# Changing a nanobody against UPF0102 protein SAMN02745221_01812

The target was the bacterial UPF0102 protein SAMN02745221_01812.

Target sequence: MKRELGRWGEKIASDYLMQKGYKILARNYYTRYGEIDIICQRDGILVLVEVKTRQNLHYGEPEEAVTTRKISHIRKAAAVYLNQTDVFYKEIRFDVISILLEEKRYEIKHIENAFY

Starting nanobody, numbered sequentially along the chain: EVQLLESGGGLVQPGGSLRLSCAASGFTFSSYNMSWVRQAPGKGPEWVSGIASGSDETYYARSVKGRFTISRDNSKNTLYLQMNSLRAEDTAVYYCARVPFDGSSNYVVIGDLYRGQGTLVTVSS

Folding the sequences together gives this model.
Amino acid sequence: MKRELGRWGEKIASDYLMQKGYKILARNYYTRYGEIDIICQRDGILVLVEVKTRQNLHYGEPEEAVTTRKISHIRKAAAVYLNQTDVFYKEIRFDVISILLEEKRYEIKHIENAFY
Amino acid sequence: EVQLLESGGGLVQPGGSLRLSCAASGFTFSSYNMSWVRQAPGKGPEWVSGIASGSDETYYARSVKGRFTISRDNSKNTLYLQMNSLRAEDTAVYYCARVPFDGSSNYVVIGDLYRGQGTLVTVSS
């Protein structure tokens, strides 16, 4: 459930980012340090996105923050990507997109510069 | 006006199969991700499956993966759910849902999950 629901959420997040003018460079970019859910770019800013998806069938479950360990792994995976790509960028940014699927709607929260 | 009409539900024995259909109108069907959601008696809604607008990516809840197949025919504005190896726990009202996407700033984006009246699937011996 979480893996396929999470991948469904990543598809939703990818479409959101494209409508906001981002160019999607990679989805589910795997490295030995972990996975980057979405890598995208807009206005010379390279953005690495962590996507969190849940449905409200389990009310009361707290939204989990991105842990310090996860942040460290994402930074290392970013370095791998940067060594393997020729993409020009002026800046790097780490974002979180949180998707909650509710009974009659869903909510998307896009948190720019979610961590450094 | 967005309209979604589900059909194909009914009474079926465990191990049986059903094919649900969803006729869509009032929007550009081929531009939207679509999903199936079900609600069992006394329970909240459960996401079942999703399909990308281009028909090339499909996603399934763990409880139905390997048994259910989502598909779409963009030329007929129709979404489908093929349900095989049905179990009693699949008994629910099944809803076709459009996954709206409202581009806004970097804050909460509240999109409507449009769905029809549903079609009842009963799996009983």

Nothing was measured experimentally; all structures and binding effects are computational predictions.

## 1. Y59T and F101S

Together, Y59T and F101S in the binder were a large setback for predicted binding. In CDR2, Y59 had rested against target R7, W8 and K11, while F101 in CDR3 had met target D15, Y16 and Q19. The mutant could not be placed reliably on the target. Losing aromatic surface may have been costly, but neither change could be blamed individually.

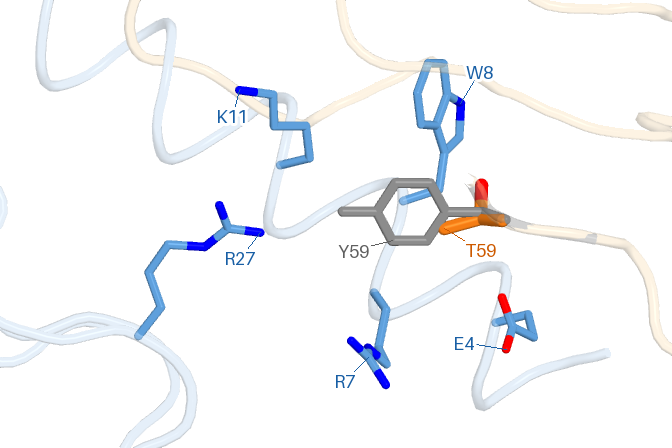
Y59T overlaid on the earlier pose near target R7, W8 and K11, with the old side chain gray, the new one orange and target residues blue. In every panel, a dashed line is a polar contact in that particular model; the text follows the consensus of the predictions, so the two can differ.

## 2. N33W and G111F

The modelled interaction suffered badly with N33W and G111F. In CDR1, N33 had touched target W8 and hydrogen-bonded to target D15; in CDR3, G111 had paired its backbone with that of target Y106. No dependable binding arrangement emerged. Either large ring might have crowded the interface.

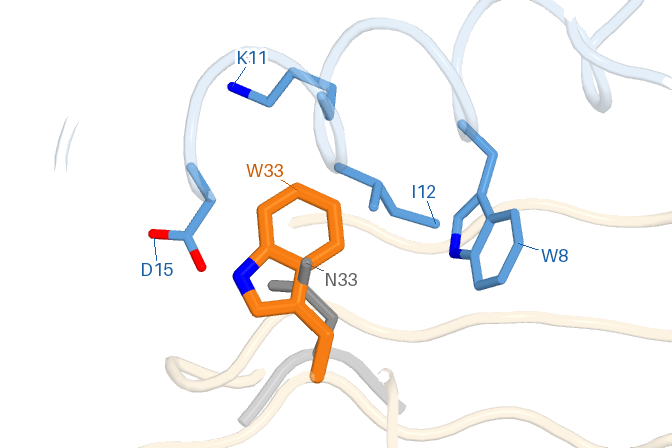
N33W beside target W8, K11, I12 and D15.

## 3. V99I

Relative to the current lead, still the starting nanobody, V99I gave a roughly equivalent predicted binder. This CDR3 valine had nestled against target W8, I12 and Y106. Isoleucine kept W8 and I12 but lost Y106, while binder P45 gained a backbone hydrogen bond to target N56. The hydrophobic patch apparently tolerated an extra carbon without rewarding it, and valine stayed.

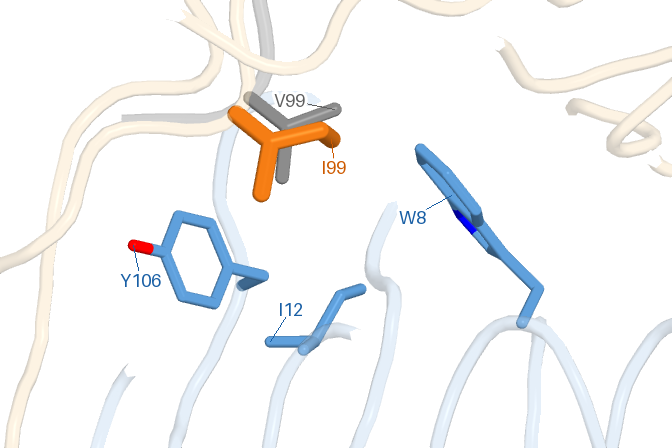
V99I with target W8, I12 and Y106.

## 4. Y59E

Mutant Y59E showed a large loss in computed affinity. Tyrosine had lain against target R7, W8 and K11, and with glutamate the complex had no convincing geometry. An acid might seem suited to arginine and lysine neighbours, but the result suggested that the ring's contact with their long aliphatic stems and with tryptophan mattered more.

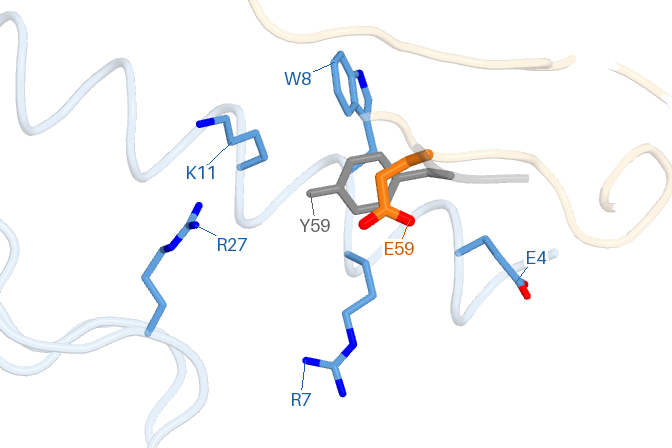
Y59E near target E4, R7, W8, K11 and R27.

## 5. S105A

With S105A, the modelled complex seemed about as tightly bound as before. This CDR3 position hydrogen-bonded to target Y16 through its backbone, and alanine preserved that bond, so the serine hydroxyl appeared dispensable. Binder R115 also came near the similarly charged target K104. The change was not kept.

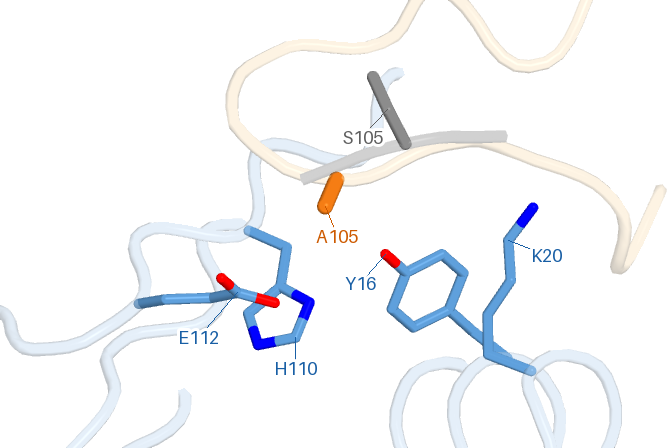
S105A with target Y16 and K20.

## 6. S105P

S105P was predicted to impair binding severely. Serine's backbone had bonded to target Y16, whereas the proline mutant found no reliable placement. Since alanine had been tolerated, the likely difficulty was proline itself, which lacks a backbone amide hydrogen and restricts loop shape.

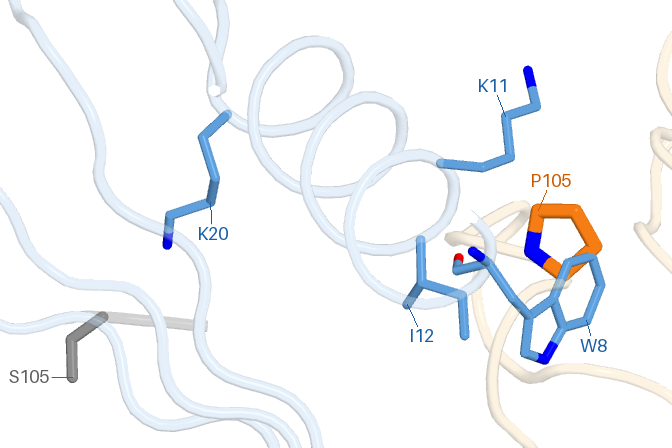
S105P overlaid on the earlier pose, with target W8, K11, I12 and K20.

## 7. P100G and F101Q

P100G with F101Q amounted to a large predicted improvement. In CDR3, P100 had leaned on target Y106, and F101 on target D15, Y16 and Q19. Glycine made no persistent contact, and glutamine only brushed target Y16, Q19 and K20. Further along the loop, however, binder V108 gained packing against target I108, and binder I110 against target Y106 and I108.

Glycine may have freed the loop to settle along the target strand, and glutamine may have suited the partly polar helix surface, but their contributions were not separated. This mutant became the current lead.

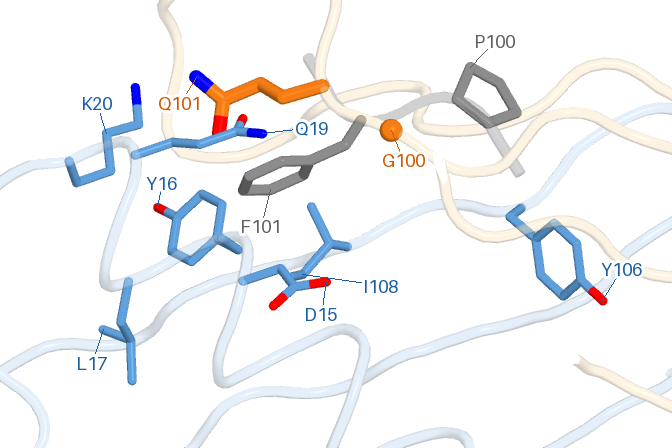
P100G and F101Q with target D15, Y16, Q19, K20, Y106 and I108.

## 8. V99A and V108D

The computed interaction suffered with V99A and V108D. At binder position 99, alanine kept target W8 but no longer reached I12 or Y106. Binder V108 had packed and paired backbones with target I108, whereas aspartate merely grazed target Q19. Binder I110 also lost its hold on target Y106. Reduced hydrophobic contact at either CDR3 position could have been responsible, and both valines stayed.

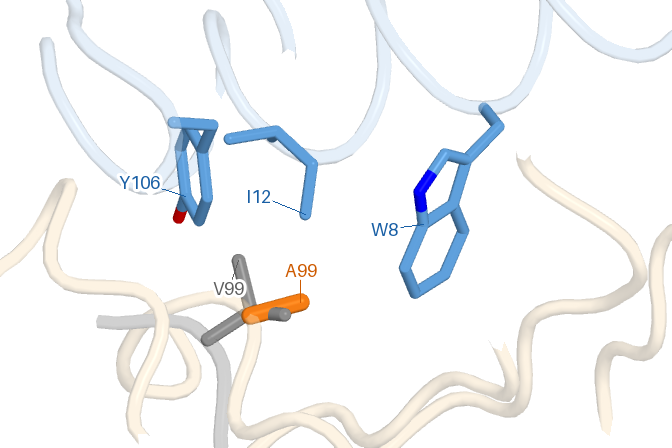
V99A beside target W8, I12 and Y106.

## 9. N33L and D112S

Compared with the current lead, N33L and D112S produced a similar predicted binder. Leucine gave up the hydrogen bond to target D15 but lay against target W8, K11, I12 and D15. CDR3 position 112 remained peripheral, trading a light touch on target K104 for R105 and Y106. Backbone pairing with target I108 passed from binder V108 to V109. Gains and losses may have cancelled, and neither change was retained.

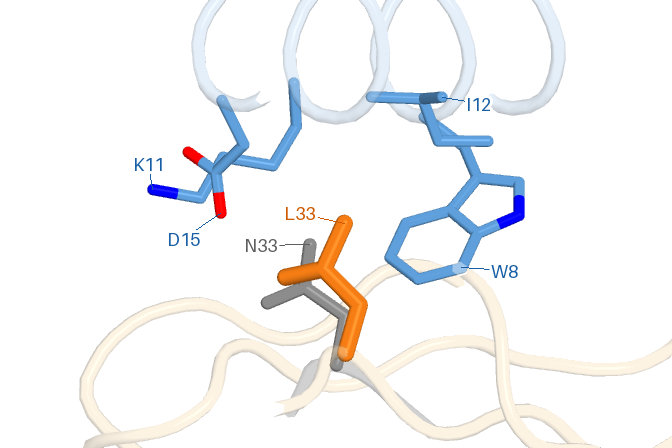
N33L with target W8, K11, I12 and D15.

## 10. V109Y

Mutant V109Y showed a loss in predicted affinity. This CDR3 valine had sat against target R105, while tyrosine only skimmed target Y106. Neighbouring binder I110 picked up target R105 but lost its backbone bond to target Y106 and its packing against I108. The larger ring probably disturbed the loop's alignment with the strand.

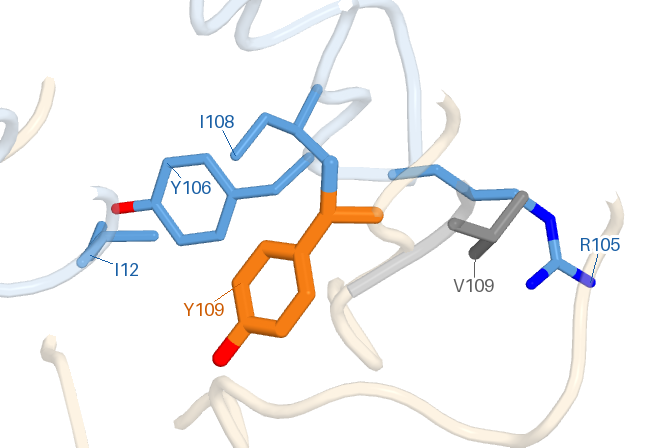
V109Y near target I12, R105, Y106 and I108.

## 11. N33W and M34F

With N33W and M34F in CDR1, the modelled complex seemed more loosely bound. Tryptophan covered target W8, K11, I12 and D15 but lacked asparagine's hydrogen bond to D15. Binder position 34 scarcely reached target W8 before or after. Binder E57 gained packing against target K11 and lost its salt bridge to target R27. Added bulk apparently did not repay the lost polar bonds, although neither change was isolated.

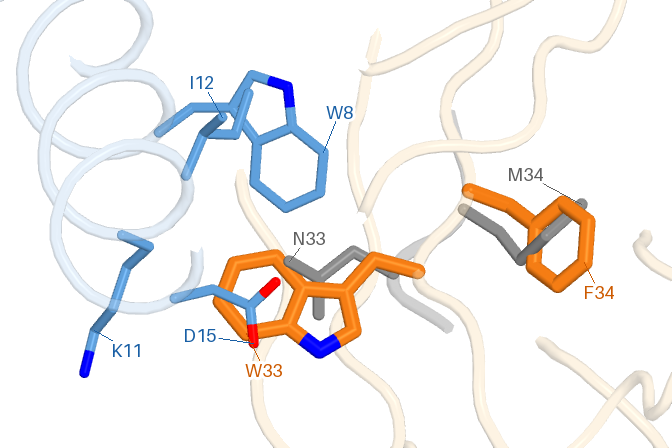
N33W and M34F with target W8, K11, I12 and D15.

## 12. Y107D

Y107D was predicted to improve binding. The CDR3 tyrosine had rested on target K109; aspartate made only glancing contact with target I108, and binder V108 lost its packing there. These contacts did not explain the gain, though a negative charge may have suited the basic residues along this target strand. Y107D joined P100G and F101Q in the current lead.

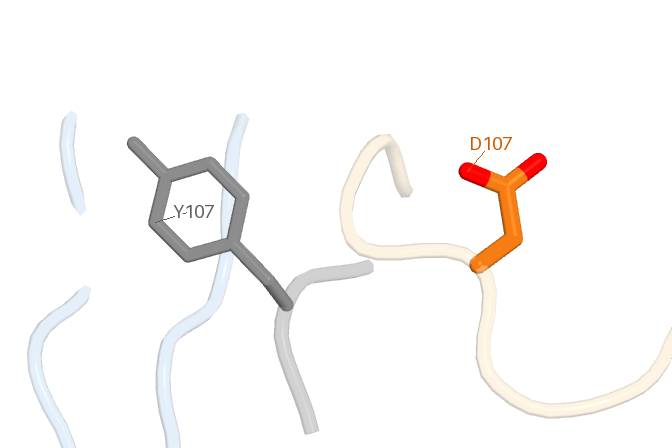
Y107D with the old binder overlaid on the new pose and no target residue close enough to draw.

## 13. I110V

I110V was a setback for predicted binding. This CDR3 isoleucine had paired backbones with target Y106 and pressed against Y106 and I108. Valine met target R105 instead, and binder V108 lost its backbone bond to target I108. Isoleucine's extra carbon seemed to help anchor the whole segment.

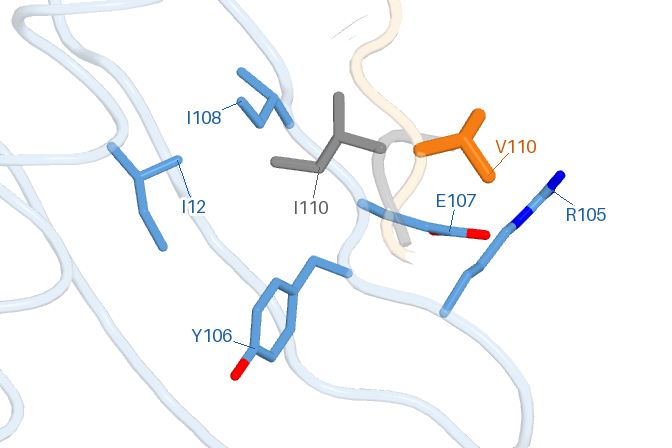
I110V beside target R105, Y106 and I108.

## 14. A52Q and Y114D

The modelled interaction suffered greatly with A52Q and Y114D. In CDR2, A52 had only just reached target K11, while Y114 in CDR3 had lain against target K104. The mutant had no trustworthy bound structure. Crowding by glutamine and loss of the tyrosine contact were both plausible causes.

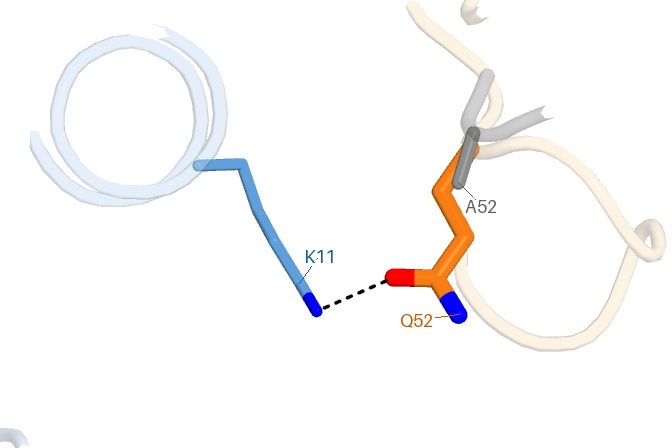
A52Q near target K11.

## 15. V109Y

Relative to the current lead, which now carried Y107D, V109Y made a much poorer predicted binder. Packing against target R105 again gave way to faint contact with Y106. Binder V108 and I110 lost their backbone bonds to target I108 and Y106 respectively, and binder Q101 lost its packing against target Y16. Losses in both backgrounds suggested that tyrosine fitted this position poorly.

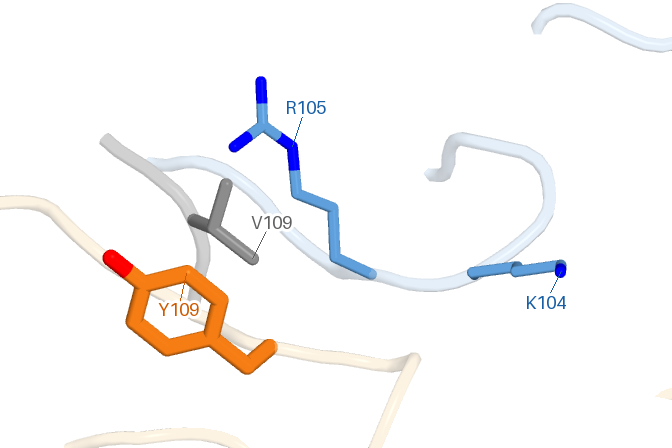
V109Y near target K104 and R105, with the old binder overlaid on the new pose.

## 16. G111D

Mutant G111D showed a large drop in computed affinity. Aspartate kept glycine's backbone bond to target Y106, but binder I110 lost its own, and pairing with target I108 shifted from binder V108 to V109. A similar shift had been tolerated in mutant 9, so that alone was an incomplete explanation. This CDR3 position may have had little room for a side chain, consistent with the mutant containing G111F.

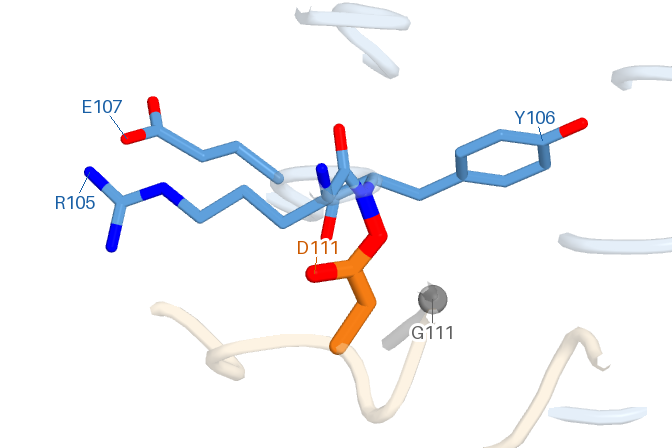
G111D with target R105, Y106 and E107.

## What the target wants from a binder

The best design carried P100G, F101Q and Y107D. Its predicted binding was far better than that of the starting nanobody, with moderate confidence in the modelled interface.

Final sequence: EVQLLESGGGLVQPGGSLRLSCAASGFTFSSYNMSWVRQAPGKGPEWVSGIASGSDETYYARSVKGRFTISRDNSKNTLYLQMNSLRAEDTAVYYCARVGQDGSSNDVVIGDLYRGQGTLVTVSS

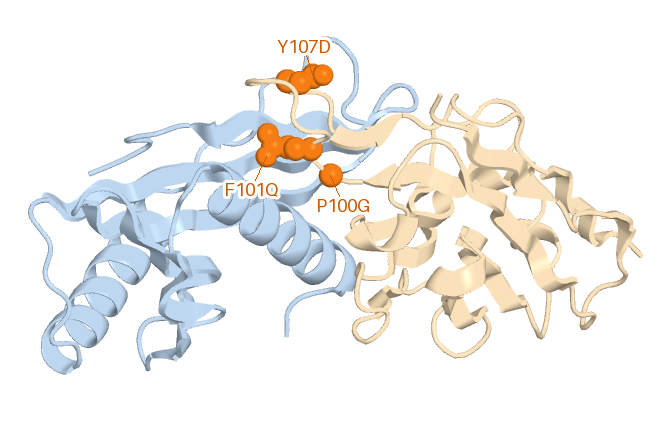
The final complex, with the target pale blue, the binder pale orange and side chains differing from the start as orange spheres.

On the target's helical face around W8, the predictions favor an aromatic binder Y59, a branched hydrophobic residue at 99, and asparagine or possibly leucine at 33. Binder W47 also packed against target W8, while binder E57 and K65 formed salt bridges with target K11 and E4 respectively, although these positions were never varied.

Along target K104 to I108, the predictions favor backbone pairing through binder V108, I110, G111 and L113, with valine at 109, the full reach of isoleucine at 110 and glycine at 111. Earlier in that loop, they favor G100 and Q101 together, and aspartate at 107.

They disfavor glutamate at binder position 59, proline at 105, tyrosine at 109, valine at 110 and aspartate at 111. A change is best judged by its effect on its neighbours as well as its own contacts, since several predicted losses came with broken backbone bonds elsewhere in the loop.